# Side-chain edits to a minibinder against a Rothia tetratricopeptide repeat protein

A helical tyrosine lay at the heart of the site on the target, a tetratricopeptide repeat protein from Rothia, and both helices of a 67-residue minibinder rested against it. All structures were computer models, and all effects on binding were predicted from them rather than measured.

Target sequence, possibly one domain of the protein: WSNITRDDDPAVYARAQLYLGIAYKKQGNLLQAINTWIKVHSDENPEAYARAQFNLGNTYNGLDMSKQAIEAWSKVRHDKDPKAYARAQFRLGIAYEKQGKQDQAIEAWSKVRHDKDPKAY

Starting binder: MSLKERRKLLYKLLIIKVNAYAKNKDSMTPAQIKDAKMAIKKLVELIDEVIALEEAAGGDDDDDDDQ

The tyrosine, target Tyr19, was surrounded by binder Tyr11 and Leu14 from the first helix and Val44, Ile47, Asp48 and Ile51 from the second. The binder's aspartate-rich tail ran across nearby target lysines and arginines. Each variant was made from, and compared with, the best design so far, called the parent.

## p.Ile15Gln/p.Asp63Glu

Binder Ile15, in the first helix, lay against target Ala23, Tyr24 and Gln27, while Asp63 in the tail touched target Ile22 and paired with Lys26. The variant ranked far worse. It could not be placed reliably on the target. A polar glutamine may have suited this largely nonpolar patch poorly, although the tail edit could also have contributed.

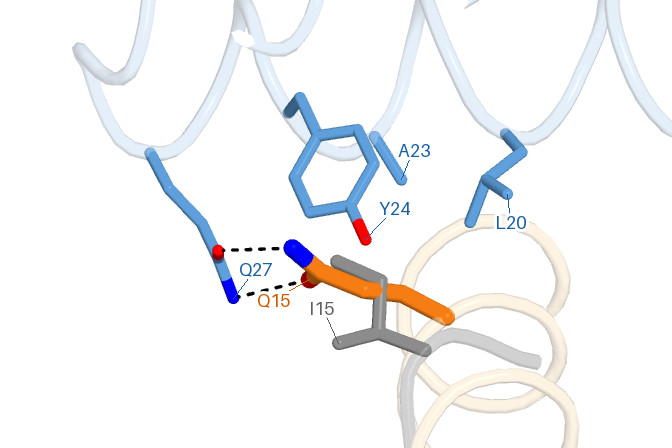
Binder p.Ile15Gln is shown with the old side chain gray, the new one orange, and target Leu20, Ala23, Tyr24 and Gln27 blue. These views use one predicted model apiece and draw its polar contacts as dashes; the text counts only contacts that most of the models share.

## p.Asp66Ser

Near the end of the binder's tail, Asp66 formed a salt bridge with target Arg91. Predicted binding was essentially unchanged by serine, and the parent was retained. Ser66 made no lasting contact, suggesting that this peripheral bridge had contributed little.

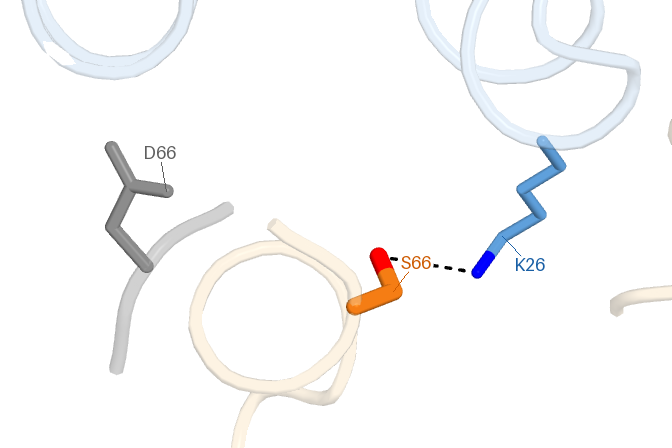
Binder p.Asp66Ser appears with target Lys26, the old binder overlaid on the new pose.

## p.Ile15Ala/p.Ala57Lys

These edits shortened binder Ile15, which contacted target Ala23, Tyr24 and Gln27, and placed a positive charge at Ala57, a second-helix residue with no regular partner. Predicted binding was weaker. No dependable pose emerged, so the contacts could not distinguish lost packing from an unfavorable added charge.

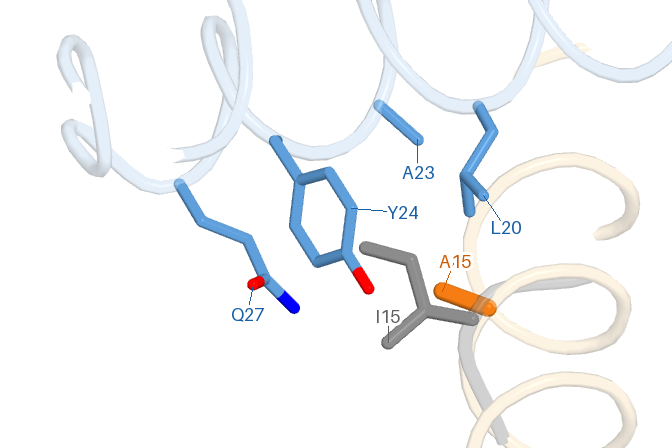
Binder p.Ile15Ala is overlaid on the parent's pose beside target Leu20, Ala23, Tyr24 and Gln27.

## p.Asp62Phe

Binder Asp62, in the tail, only grazed target Lys26. With phenylalanine there, the design was predicted to bind far more tightly and became the parent. Phe62 nestled against target Arg51, Phe54, Lys83, Ala84 and Arg87, and binder Arg7 no longer sat near the like charge of target Lys26. This basic patch probably offered the ring a nonpolar seat, built from Phe54, Ala84 and the hydrocarbon stems of the charged side chains.

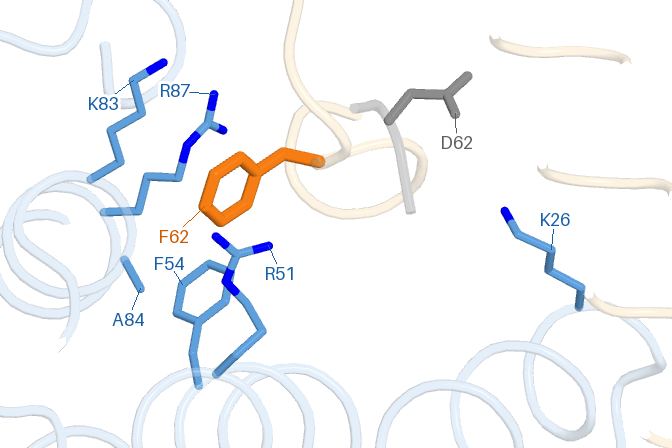
Binder p.Asp62Phe is shown with target Lys26, Arg51, Phe54, Lys83, Ala84 and Arg87.

## p.Val44Leu

In the second helix, binder Val44 fitted against target Val12, Arg15, Ala16 and Tyr19. Leucine made predicted binding much weaker. Leu44 retained only Ala16, and the salt bridges from binder Lys37 and Lys41 to target Asp8 and Asp9 disappeared. The longer side chain probably wedged the helix away from a closely fitting surface.

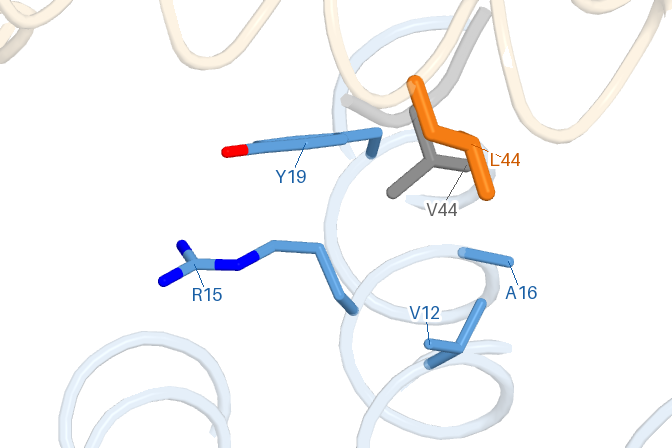
Target Val12, Arg15, Ala16 and Tyr19 are drawn around binder p.Val44Leu.

## p.Lys8Glu/p.Asp66Glu

Binder Lys8, in the first helix, lay against the similarly charged target Lys26, and Asp66 paired with target Arg87 in this parent. The variant ranked better, and both edits were carried forward. Glu8 formed a salt bridge with Lys26, whereas Glu66 had no persistent partner. Turning repulsion into attraction was the likelier explanation, although neither edit was tested alone.

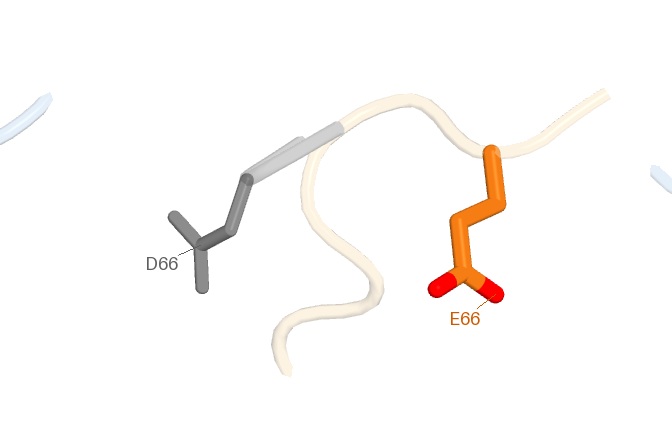
Binder p.Asp66Glu is shown with the old binder overlaid on the new pose and no target residue near enough to draw.

## p.Ala31Lys/p.Phe62Asn

Binder Ala31, in the second helix, had no stable target contact, while Phe62 occupied the patch around target Phe54. This variant was predicted to bind more weakly. Neither new residue engaged the target, and binder Asp60, Asp61 and Asp64 lost salt bridges. The ring may have been holding its acidic neighbors in place, though an effect of Lys31 was not excluded.

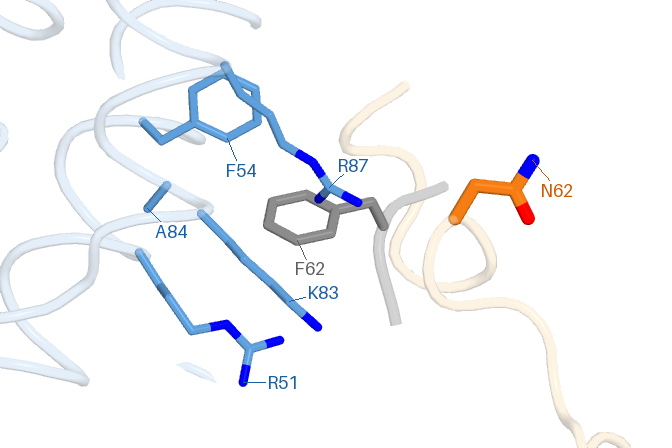
Binder p.Phe62Asn appears with target Arg51, Phe54, Lys83, Ala84 and Arg87.

## p.Val44Tyr/p.Asp60Trp

Aromatic residues replaced binder Val44, which touched target Arg15, Ala16 and Tyr19, and tail residue Asp60, which paired with target Arg87. The design ranked far worse. Its placement was uncertain, but crowding at position 44 would agree with the leucine result. The tryptophan's share remained unknown.

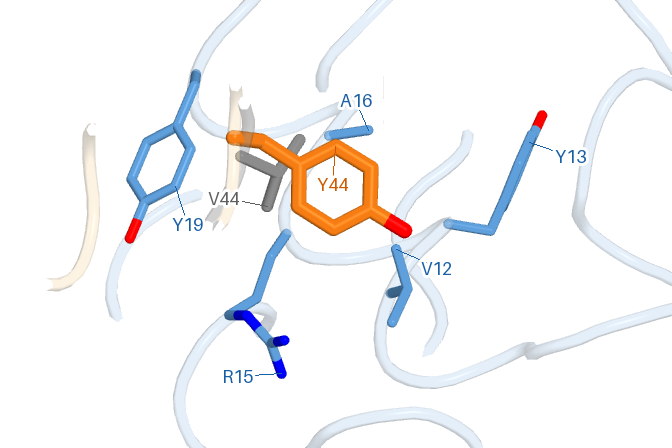
Binder p.Val44Tyr is overlaid on the parent's pose with target Val12, Tyr13, Arg15, Ala16 and Tyr19.

## p.Glu8Arg/p.Asp65Glu

Binder Glu8 was bridged to target Lys26, while Asp65 in the tail lacked a steady partner. The variant ranked about level with the parent and was not adopted. Arg8 put like charges together again, but Glu65 reached target Phe54 and paired with Arg87 and Arg91, as binder Asp64 lost its Arg87 bridge. Gains and losses may have cancelled.

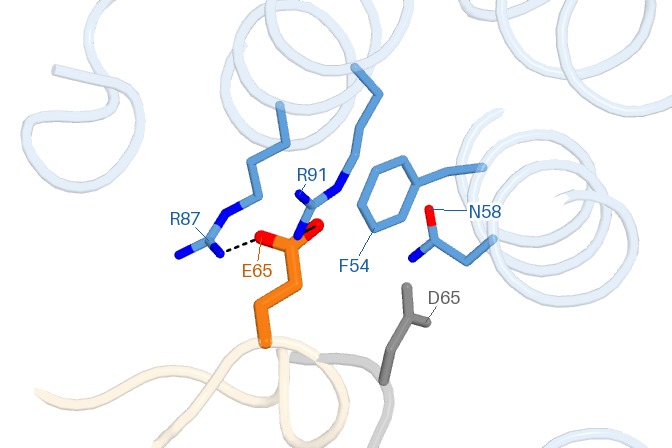
Binder p.Asp65Glu appears with target Phe54, Asn58, Arg87 and Arg91, the old binder overlaid on the new pose.

## p.Asn19Asp/p.Asp48Met

Binder Asn19, in the first helix, brushed target Tyr24. Binder Asp48, in the second, formed a salt bridge with target Arg15 and a hydrogen bond with Tyr19. Predicted binding was far weaker after the edits. The binder adopted another pose, with Met48 on target Phe90 and Ile94 and Asp19 just reaching Ser110. Methionine could supply neither polar interaction of Asp48, a plausible but unisolated cause.

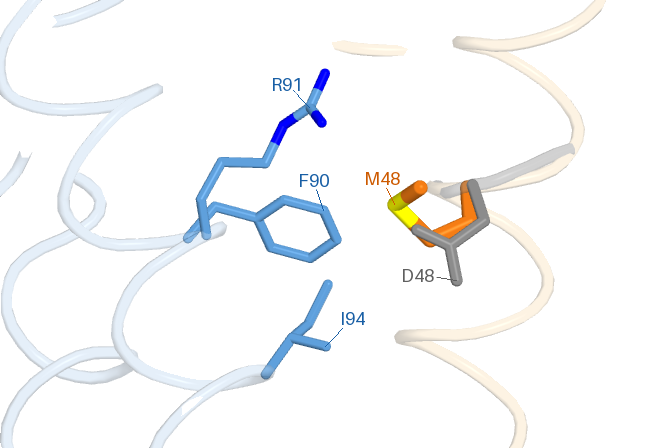
Binder p.Asp48Met is shown with target Phe90, Arg91 and Ile94, the old binder superimposed on the new pose.

## p.Phe62Asp/p.Asp63Leu

In the binder's tail, Phe62 sat in the patch around target Phe54, and Asp63 paired with target Lys26. Replacing both gave a design that ranked worse. The pose shifted, Asp62 found no lasting contact, and Leu63 only skimmed target Arg51, which lost its bridge to binder Asp61. A leucine one position along apparently could not stand in for the ring.

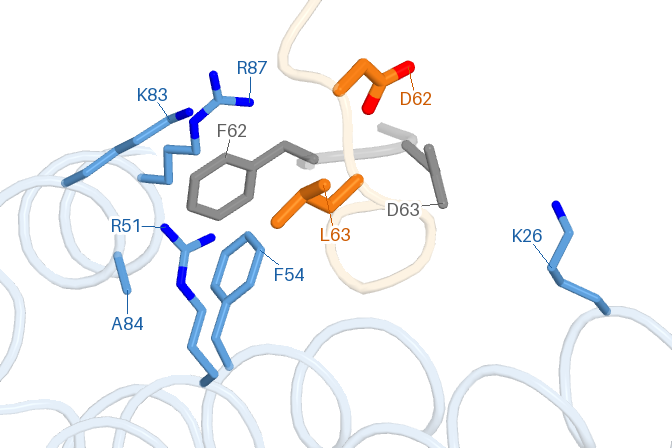
Binder p.Phe62Asp/p.Asp63Leu appears with target Lys26, Arg51, Phe54, Lys83, Ala84 and Arg87.

## p.Glu8Asp/p.Asp61Glu

Binder Glu8 and Asp61 paired with target Lys26 and Arg51, respectively, and the edits changed their lengths while preserving charge. The variant was predicted to bind more weakly. Both bridges survived, although binder Asp64 lost its link to target Arg87. The contacts did not clearly explain the decline.

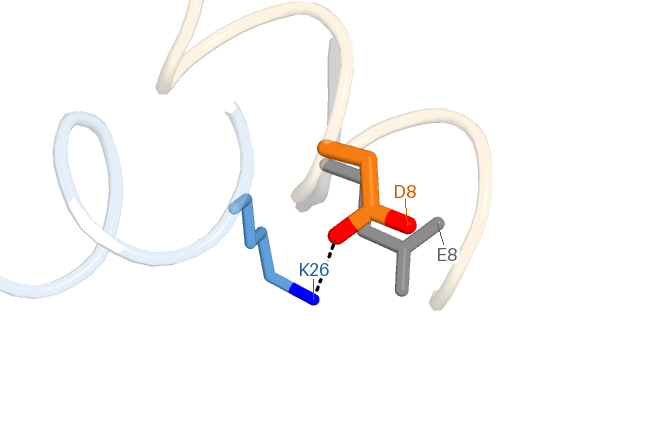
Binder p.Glu8Asp is shown beside target Lys26.

## p.Asp48Phe/p.Asp61Glu

Binder Asp48 engaged target Arg15 and Tyr19, and Asp61 was bridged to target Arg51. This pair of edits ranked far worse. In a different pose, Phe48 lightly touched target Phe90 and Ile94, while Glu61 paired with Arg91 and made a backbone hydrogen bond with Arg87. As with methionine, removing the carboxylate at position 48 probably unseated the helix.

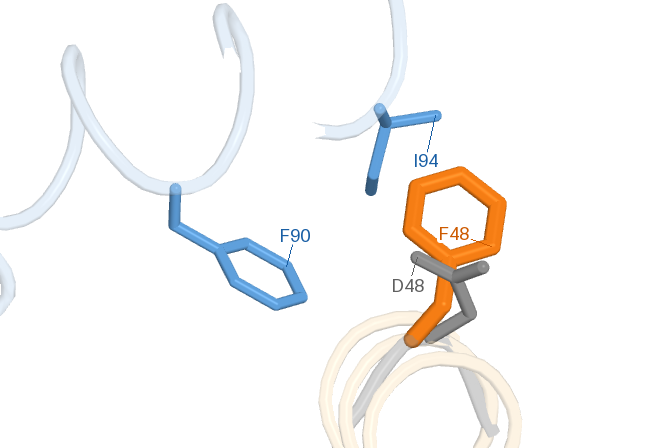
Target Phe90 and Ile94 are drawn with binder p.Asp48Phe, the old binder overlaid on the new pose.

## p.Val18Ala

Binder Val18, in the first helix, rested on target Trp1 and Leu20. Trimming it to alanine weakened predicted binding. Ala18 still met Leu20 but no longer reached Trp1, suggesting that valine's methyl groups provided useful nonpolar contact with the tryptophan.

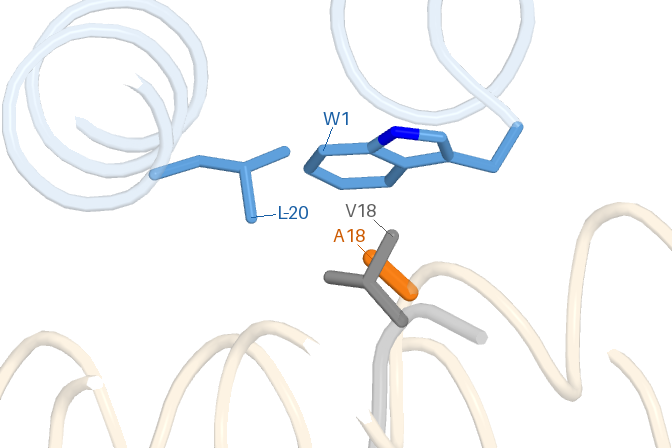
Binder p.Val18Ala appears with target Trp1 and Leu20.

## p.Ile15Ala/p.Lys25Arg

In the binder's first helix, Ile15 lay against target Leu20, Ala23, Tyr24 and Gln27, and Lys25 grazed target Trp1. Predicted binding was stronger with the two edits, and the variant became the parent. Ala15 only brushed the same residues, and Arg25 made marginal contact with target Ile4, which did not explain the gain. Because Ala15 had also appeared in a lower-ranked variant, the accompanying edit or the changed parent may have made the difference.

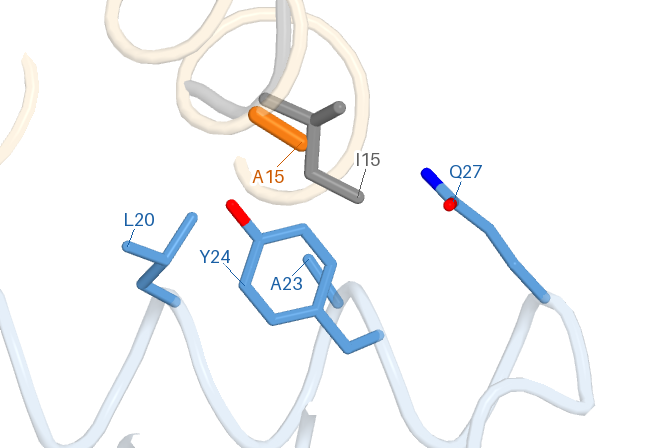
Binder p.Ile15Ala is shown with target Leu20, Ala23, Tyr24 and Gln27.

## p.Glu8Ile/p.Lys37Phe

Nonpolar residues replaced a charged residue on each binder helix: Glu8, paired with target Lys26, and Lys37, paired with target Asp8. The variant ranked worse. The binder relocated, placing Ile8 on target His114 and Phe37 among Glu97, Gln102, Ile106 and Trp109. The original charge pairs may have helped to specify where the helices docked.

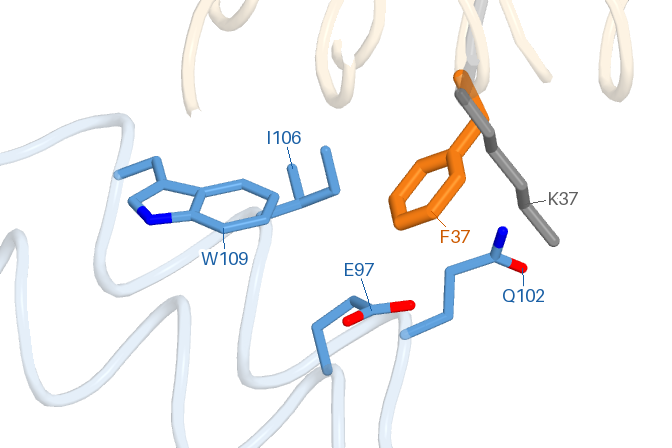
Binder p.Lys37Phe appears with target Glu97, Gln102, Ile106 and Trp109, the old binder superimposed on the new pose.

## p.Asp48Tyr

This edit changed only binder Asp48, the partner of target Arg15 and Tyr19. The design was predicted to bind far more weakly. The pose changed, leaving Tyr48 in glancing contact with target Phe90. This isolated the importance of position 48, although lost polar bonds and added bulk could both have been responsible.

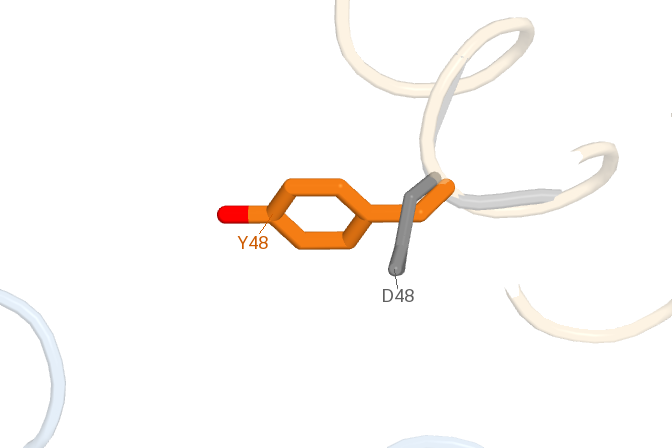
Binder p.Asp48Tyr is shown with the old binder overlaid on the new pose and no target residue within drawing range.

## p.Ile40Lys

Binder Ile40, in the second helix, leaned on target Trp1. The lysine variant ranked far worse. It docked differently, with Lys40 paired to target Glu97 and lying against Trp109. Burying a charge beside Trp1 was probably too costly for the original arrangement to persist.

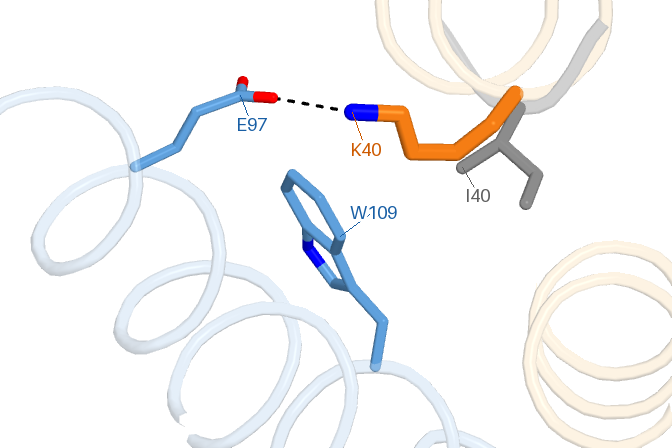
Target Glu97 and Trp109 are drawn with binder p.Ile40Lys, the old binder overlaid on the new pose.

## p.Lys8Glu/p.Ile15Ala/p.Lys25Arg/p.Asp62Phe/p.Asp66Glu

The best design overall carried these five edits. It ranked far better than the starting binder, and its interface was predicted with confidence.

Final binder: MSLKERRELLYKLLAIKVNAYAKNRDSMTPAQIKDAKMAIKKLVELIDEVIALEEAAGGDDFDDDEQ

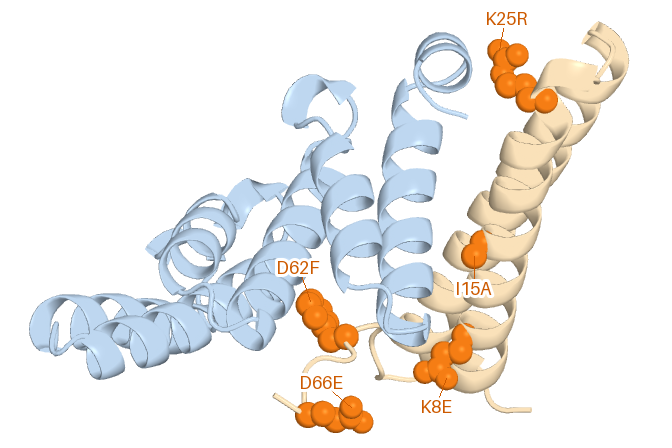
The final complex is shown with the target pale blue, the binder pale orange, and side chains that differ from the start as orange spheres.

## What the predictions favored

At the core, the predictions favored binder Asp48 facing target Arg15 and Tyr19, with a compact valine at binder position 44. Every variant that enlarged either residue ranked far worse. Nonpolar Val18 and Ile40 suited target Trp1, and shrinking the former or charging the latter weakened predicted binding. Binder Tyr11, Leu14, Ile47 and Ile51 completed the packing around target Tyr19 but were never varied. Position 15 accepted alanine in the final context.

Around that core, the favored designs matched charges, with binder Glu8 opposite target Lys26 and binder Lys37 and Lys41 opposite target Asp8 and Asp9, although none of these pairs was tested alone. In the acidic tail, Phe62 gave the clearest gain by occupying the patch around target Phe54, while its aspartate neighbors paired with basic target residues. The charge at position 66 appeared dispensable.

The changes to avoid, by these predictions, were added bulk at binder position 44, replacement of Asp48, a cavity or positive charge beside target Trp1, and removal of the tail's aromatic anchor.